# Fitting a nanobody to a DUF5615 domain-containing protein

The target is a bacterial DUF5615 domain-containing protein, and the sequence used may be one domain of it: MRILLDENVDRRLKRDFTGGHEVVTVAEAGWVGKSNGEFLKLAEREFDVLLSTDKGIPHQQNLSGFDLTVLLLRARSNAYEDLAPLMDEVNAALESVESGTVVRISSDR

The binder is a nanobody, numbered here sequentially from its first residue, and it began as: QVQLVESGGGLVQAGDSLRLACAASGISIRRYAMGWFRQAPGKEREYIARIKRSGAFKYYADSVKGRYTISRDNAKNTAYLQMNSLKPEDTANYYCAASEGGGKDAGEEEYDYWGQGTQVTVSS

A model of the two together, with the target as the first chain:
Amino acid sequence: MRILLDENVDRRLKRDFTGGHEVVTVAEAGWVGKSNGEFLKLAEREFDVLLSTDKGIPHQQNLSGFDLTVLLLRARSNAYEDLAPLMDEVNAALESVESGTVVRISSDR
Amino acid sequence: QVQLVESGGGLVQAGDSLRLACAASGISIRRYAMGWFRQAPGKEREYIARIKRSGAFKYYADSVKGRYTISRDNAKNTAYLQMNSLKPEDTANYYCAASEGGGKDAGEEEYDYWGQGTQVTVSS
């Protein structure tokens, strides 16, 4: 699958993906400065999964109509050291994604 | 010129299988979602299947779910529809279509290019 890392997701997470996915950052795609609606429309065309920490996405958009899965990470901070422990759950979720859904993945604290 | 050419239609008996192919020229299907529609005599055209440009997500109308499989081969620039357990009710002209936009709920208006159709006839 093609996976988009949202702007504030640490690019070092690319190395923690398994399963042979293609992983691209928002910067590499050239999509800085887009509204959430514009961004999701572009993302659903080019990507299958958006990995994000932006809690606003499911509150601001009806994702059920999008051809995209959103994996929403919640950890103590957006630092790599806090997000990386979630990657086992991320990799497991990627085995059974459904379009138009939000999968929430949180640290236990 | 963009062309989508369907093939693989024909006359079969109930319970048989068929595989339709949709060969594209003038576009690279890797940039498009591909869909299949059908139209029976005297009825409106019916959406039956869609596959995302990546192939990651496949969608089916309830009437064909479990019996039909959509697929794509981007290297051959071709989409496919495998139809199993065919019924007389599946008799129709089958069209492939390509869409640059739209989501999983895209209607006919979201499809940019259409093939000419291939006839599938299922006898009892």

All structures and outcomes described here were computed by a structure prediction model, not measured, and real binding may differ.

## CDR1 position 33 and the outer part of CDR3

The first design carried a single substitution, A to S at position 33 in CDR1. It ranked about the same as the starting sequence, which remained the baseline. Neither the alanine nor the serine made a steady contact with the target. The binder's R50 gained a salt bridge with the target's D67, but this brought no clear gain in rank.

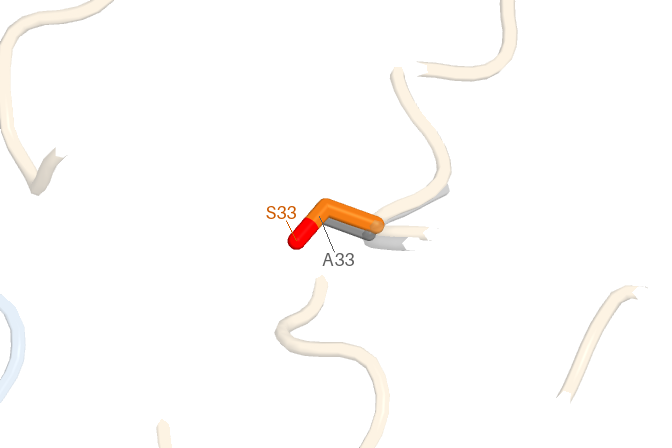
Close-up of A to S at position 33, with the old side chain in gray and the new one in orange; target residues would be blue, but none is close enough to be drawn. Dashes in these pictures mark polar contacts in a single prediction; some don't hold up in repeat predictions, and the text doesn't count them.

The next design changed G to Q at position 102 in CDR3. It ranked worse, and the baseline stayed. G102 had only a slight contact with the target's E44, and the model could not place the glutamine variant with confidence. Glycine has no side chain, so the added bulk may be hard to accommodate here.

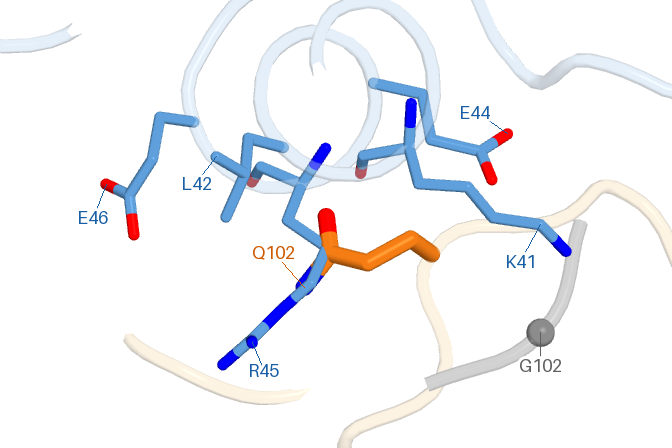
Close-up of G to Q at position 102, laid onto the earlier design's pose, with target residues K41, L42, E44, R45 and E46.

Four substitutions then came together: F to G at position 57 and Y to F at position 59, both in CDR2, with G to K at position 102 and D to Y at position 105 in CDR3. The design ranked worse and was not kept. In the baseline, F57 packed against the target's D48, D67, V97, E98 and S99, while Y59 hydrogen-bonded to D67 and S99 and packed on D67. G102 and D105 had only slight contacts, with E44 and G65. The variant had no reliable predicted placement. Losing the aromatic ring at 57 is a plausible contributor, but the four changes cannot be separated.

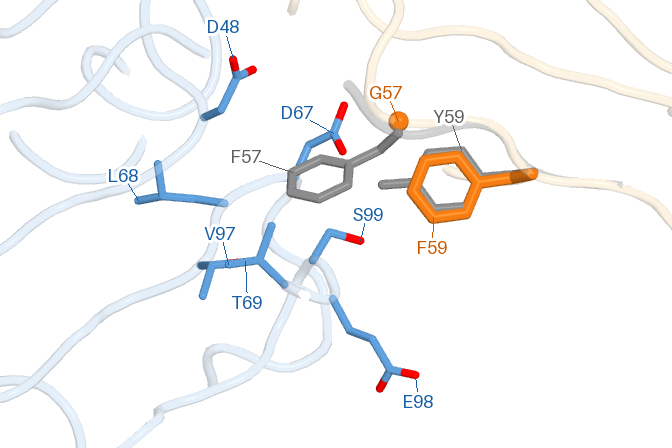
Close-up of F to G at position 57 and Y to F at position 59, laid onto the earlier design's pose, with target residues D48, D67, L68, T69, V97, E98 and S99.

At position 100 in CDR3, E was changed to N. The rank was essentially unchanged, so the baseline stayed. The glutamate had made a salt bridge with the target's R45, and its backbone had hydrogen-bonded to the same residue. Asparagine, being uncharged, lost the salt bridge but kept the backbone bond. This suggests that the charge at 100 contributed little to the predicted ranking.

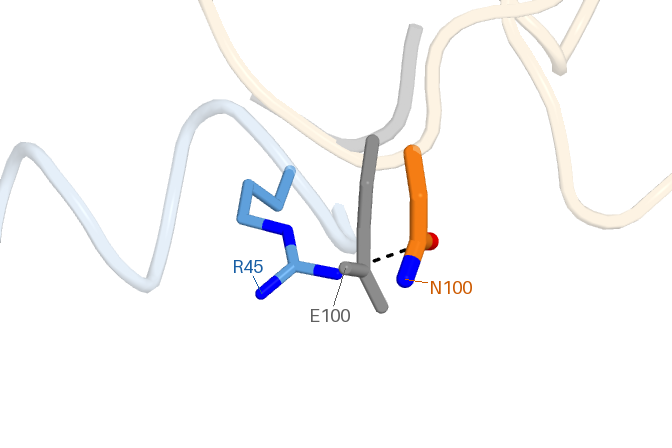
Close-up of E to N at position 100, with target residue R45.

Position 102 was revisited with G to N, and this design ranked worse, leaving the baseline in place. Asparagine is smaller than glutamine, yet it too left the model without a dependable pose. That fits the inference that even a modest side chain is unwelcome at this point beside the target's E44.

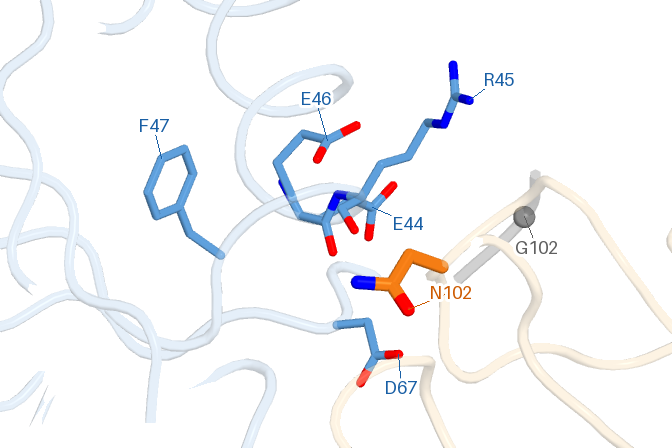
Close-up of G to N at position 102, laid onto the earlier design's pose, with target residues E44, R45, E46, F47 and D67.

## The far side of CDR3 and its neighbors in CDR2

A to L at position 106 in CDR3 ranked better and became the new baseline. Neither side chain made a steady contact with the target. R50 gained its salt bridge with the target's D67, but the same bridge had appeared with serine at 33 without improving the rank. The contacts therefore do not explain the gain.

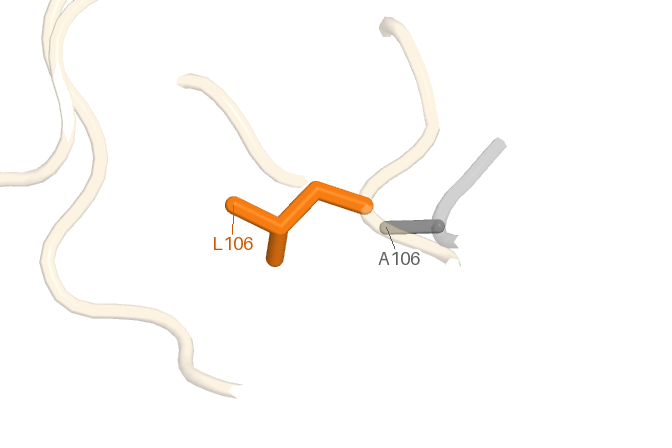
Close-up of A to L at position 106; no target residue is close enough to be drawn.

The following design combined S to T at position 28 and R to D at position 31 in CDR1, A to K at position 56 in CDR2, and K to R at position 104 in CDR3. It ranked far worse and was dropped. S28 and R31 had no steady target contacts in the baseline, but A56 packed against the target's M1 and D48. K104 hydrogen-bonded to the backbone of S64 and S99 and packed on G65, F66 and D67. No trustworthy pose emerged for the variant, and nothing here shows which substitution was responsible.

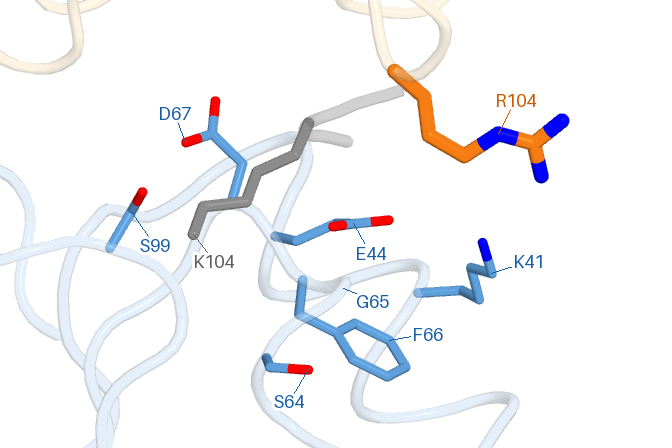
Close-up of K to R at position 104, laid onto the earlier design's pose, with target residues K41, E44, S64, G65, F66, D67 and S99.

Another group paired K to R at position 104 with A to V at position 33, F to R at position 57, and Y to V at position 111 in CDR3. This design also ranked far worse, and the baseline held. A33 and Y111 had made no steady target contacts, whereas F57 and K104 both had several. Again the predicted placement was unreliable. Swapping an aromatic ring for a charged chain at 57 may have hurt, but the group does not isolate it.

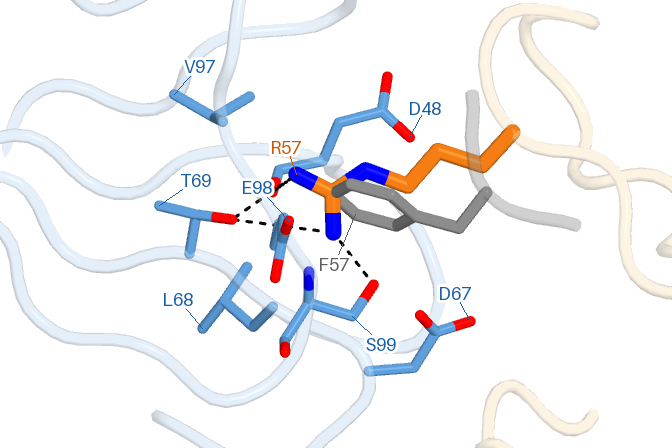
Close-up of F to R at position 57, with target residues D48, D67, L68, T69, V97, E98 and S99.

## CDR2 position 53 and the target's R45

R to N at position 53 in CDR2 ranked better and was carried forward. The arginine had formed a salt bridge with the target's E46, but it also packed on R45, a residue of the same charge. The asparagine side chain instead hydrogen-bonded to R45's backbone. Elsewhere, R31 took up a salt bridge with E46, and the backbones of G103 and K104 gained hydrogen bonds to E44 and G65. Relief of the repulsion between the two arginines is a likely reason for the gain.

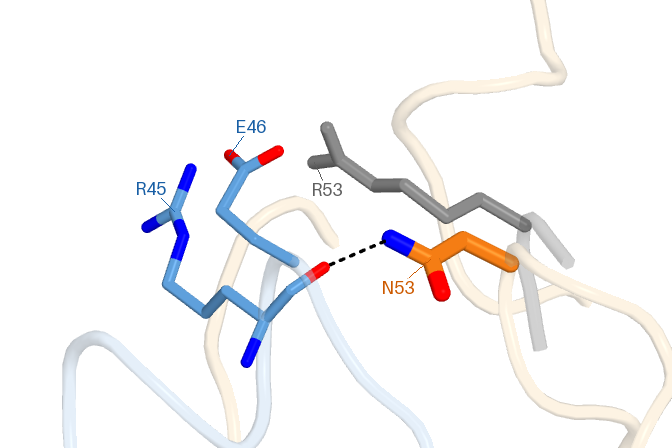
Close-up of R to N at position 53, with target residues R45 and E46.

G to T at position 103 in CDR3 is expected to reduce affinity; the design ranked worse, and the baseline stayed. G103's backbone had just gained its hydrogen bond to the target's E44. With threonine, that bond was gone and only a slight contact with E44 remained, perhaps because the bulkier residue fits less easily.

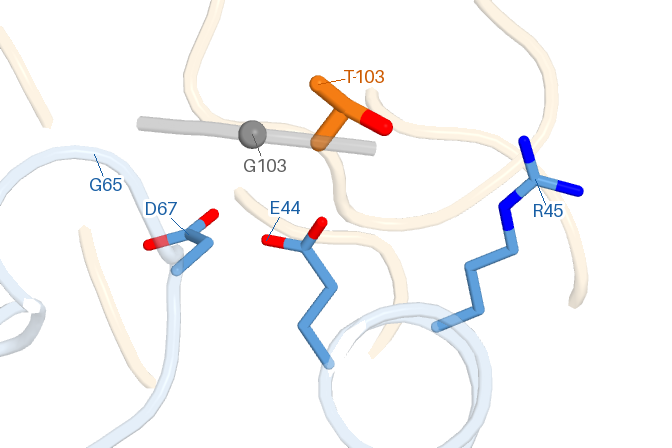
Close-up of G to T at position 103, with target residues E44, R45, G65 and D67.

Four substitutions followed together: N to Q at position 53, S to K at position 54 and F to Q at position 57 in CDR2, plus E to W at position 100 in CDR3. The design ranked far worse and was not adopted. All four baseline residues had target contacts: N53 and E100 with R45, S54 through a hydrogen bond to D48, and F57 across its broad packing surface. The model gave no firm placement for the replacements. Loss of the aromatic ring at 57 could again matter, though its share is unknown.

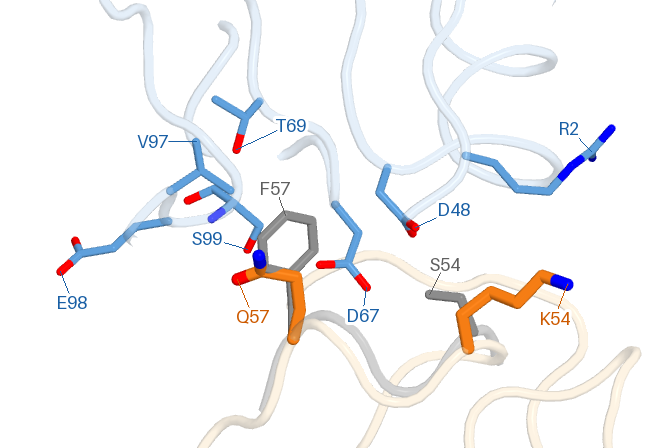
Close-up of F to Q at position 57 and S to K at position 54, laid onto the earlier design's pose, with target residues R2, D48, D67, T69, V97, E98 and S99.

## CDR3 position 104 and the glycines beside it

The next design joined A to S at position 33, Y to N at position 59, K to R at position 104, and D to Q at position 105. It ranked better and became the baseline. By this stage Y59 no longer had a steady target contact, and N59 only grazed S99. S33 and Q105 each made slight contact with D67. R104 hydrogen-bonded to S99 and to the backbone of S64, and packed on G65, F66 and D67. G101's backbone also gained a hydrogen bond to R45. Arginine at 104 keeps lysine's positive charge near the acidic D67, which may help, but the gain belongs to the group.

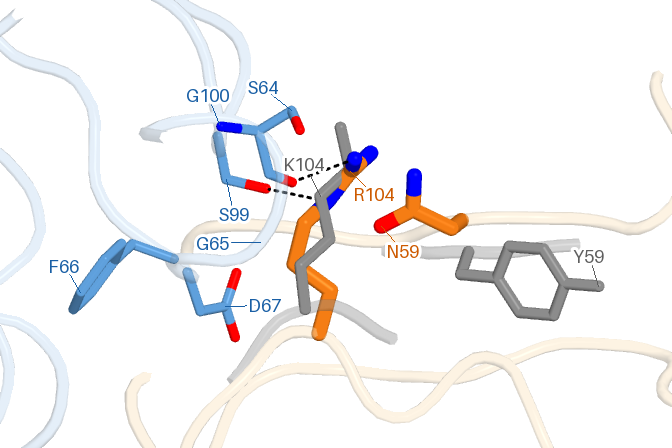
Close-up of K to R at position 104 and Y to N at position 59, with target residues S64, G65, F66, D67, S99 and G100.

G to D at position 102 ranked worse, so the baseline was unchanged. The aspartate formed a salt bridge with the target's R45, but it also sat near E44, which carries the same negative charge. G101's backbone hydrogen bond to R45 disappeared. Repulsion from E44 probably offset the new attraction.

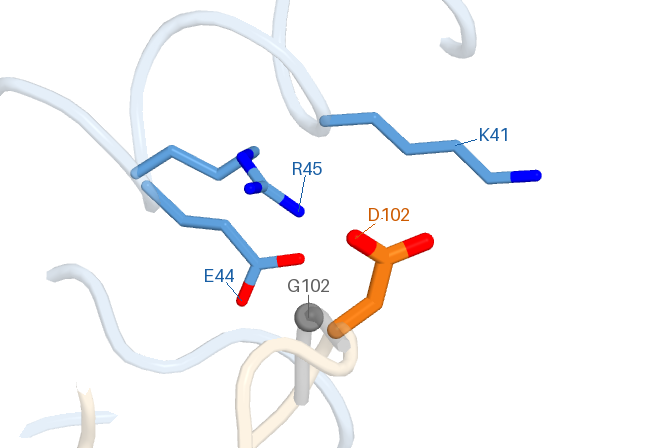
Close-up of G to D at position 102, with target residues K41, E44 and R45.

## CDR2 and CDR3 around E44 and R45

A broader change brought K to P at position 52 and N to H at position 53 in CDR2, with G to R at position 102 and G to Y at position 103 in CDR3. The design ranked far worse and was set aside. K52 had made a salt bridge with the target's D48, hydrogen-bonded to the backbone of E44, F47 and D67, and packed on D67. Proline has no charge with which to replace that bridge. N53 and G103 also had hydrogen bonds at stake, so the damage cannot be assigned to one position.

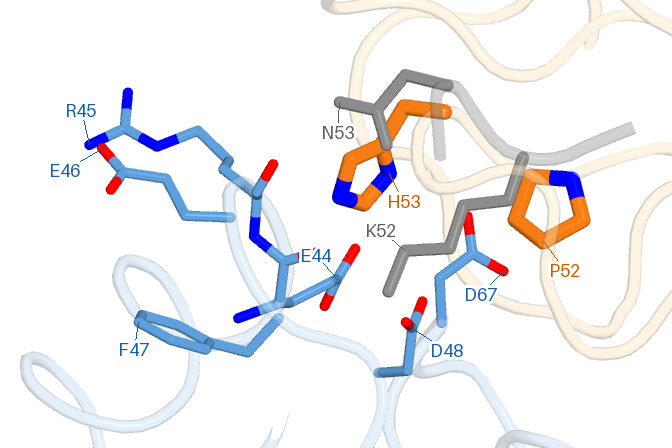
Close-up of N to H at position 53 and K to P at position 52, with target residues E44, R45, E46, F47, D48 and D67.

G to F at position 103, tested alone, ranked far worse, and the baseline remained. The glycine's backbone bond to the target's E44 was no longer confidently predicted, nor was the rest of the pose. A large aromatic ring is probably too bulky here.

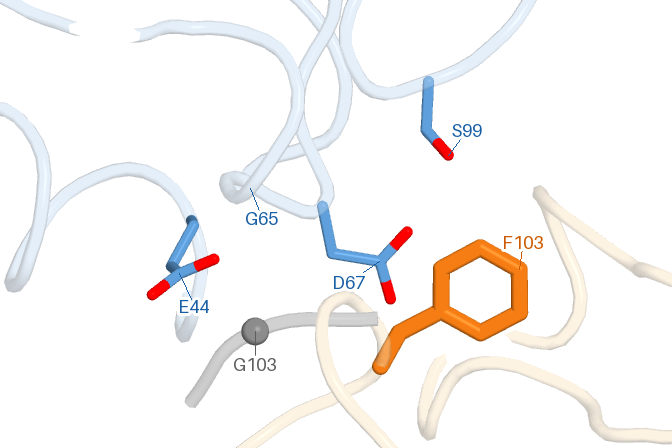
Close-up of G to F at position 103, laid onto the earlier design's pose, with target residues E44, G65, D67 and S99.

N to E at position 53 ranked far worse, and the baseline was kept. The glutamate made a salt bridge with the target's R45 but came close to the like-charged D67. It gave up N53's hydrogen bond to R45's backbone, while R31's salt bridge with E46 and G101's backbone bond to R45 were also lost. One new attraction apparently could not make up for these changes.

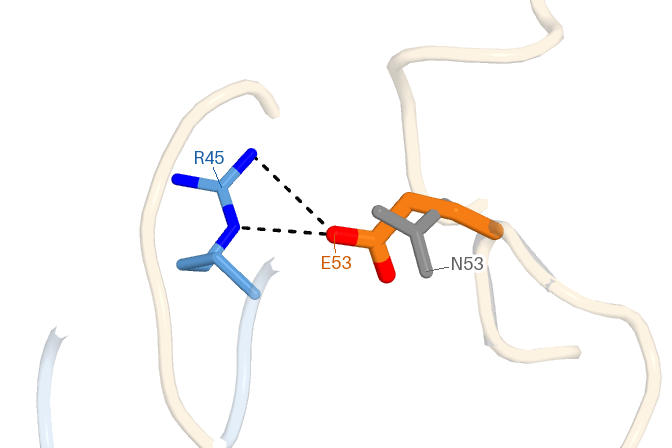
Close-up of N to E at position 53, with target residue R45.

## The resulting design

The best design overall was the one that introduced S33, N59, R104 and Q105 on top of the earlier L106 and N53. It ranked far better than the starting sequence, although its predicted interface is only moderately confident: QVQLVESGGGLVQAGDSLRLACAASGISIRRYSMGWFRQAPGKEREYIARIKNSGAFKNYADSVKGRYTISRDNAKNTAYLQMNSLKPEDTANYYCAASEGGGRQLGEEEYDYWGQGTQVTVSS

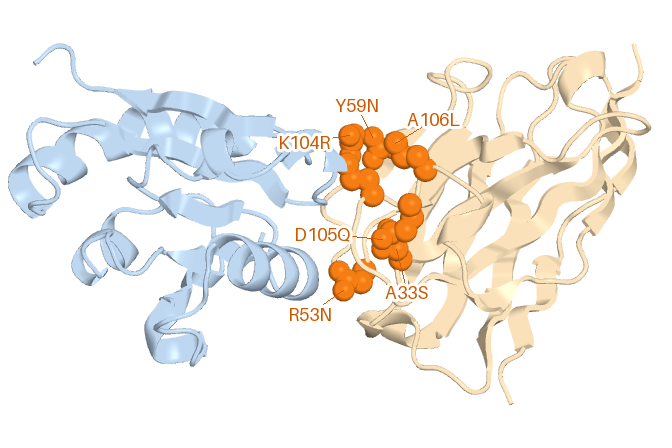
The whole final complex, with the target in pale blue, the binder in pale orange, and the side chains that differ from the start as orange spheres.

## What this target wants from a binder

The predictions favor small, close-fitting residues where CDR3 meets the target's E44 and R45. Glycine is the best choice seen at 102 and 103: every single substitution there ranked worse, including one that gained a salt bridge. At 53, uncharged asparagine is favored over arginine or glutamate; glutamine and histidine appeared only in failed groups. Position 100 tolerated the loss of its charge, provided its backbone bond to R45 remained.

Positive side chains suit the target's acidic residues. In the final model, K52 pairs with D48, R50 with D67, and R31 with E46. Keeping K52 and R31 is sensible, though their replacements were tested only in groups. Arginine at 104 works in the best design, but it also appeared in two failed groups, so its own effect is unsettled.

An aromatic residue at 57 looks valuable for packing against D48, D67, V97, E98 and S99. Glycine, arginine and glutamine all appeared there in designs that lost ground, but never alone. Leucine at 106 helped by itself for reasons the contacts do not reveal. The clearest things to avoid are bulk at the CDR3 glycines and like charges brought close to R45, E44 or D67 without enough compensation.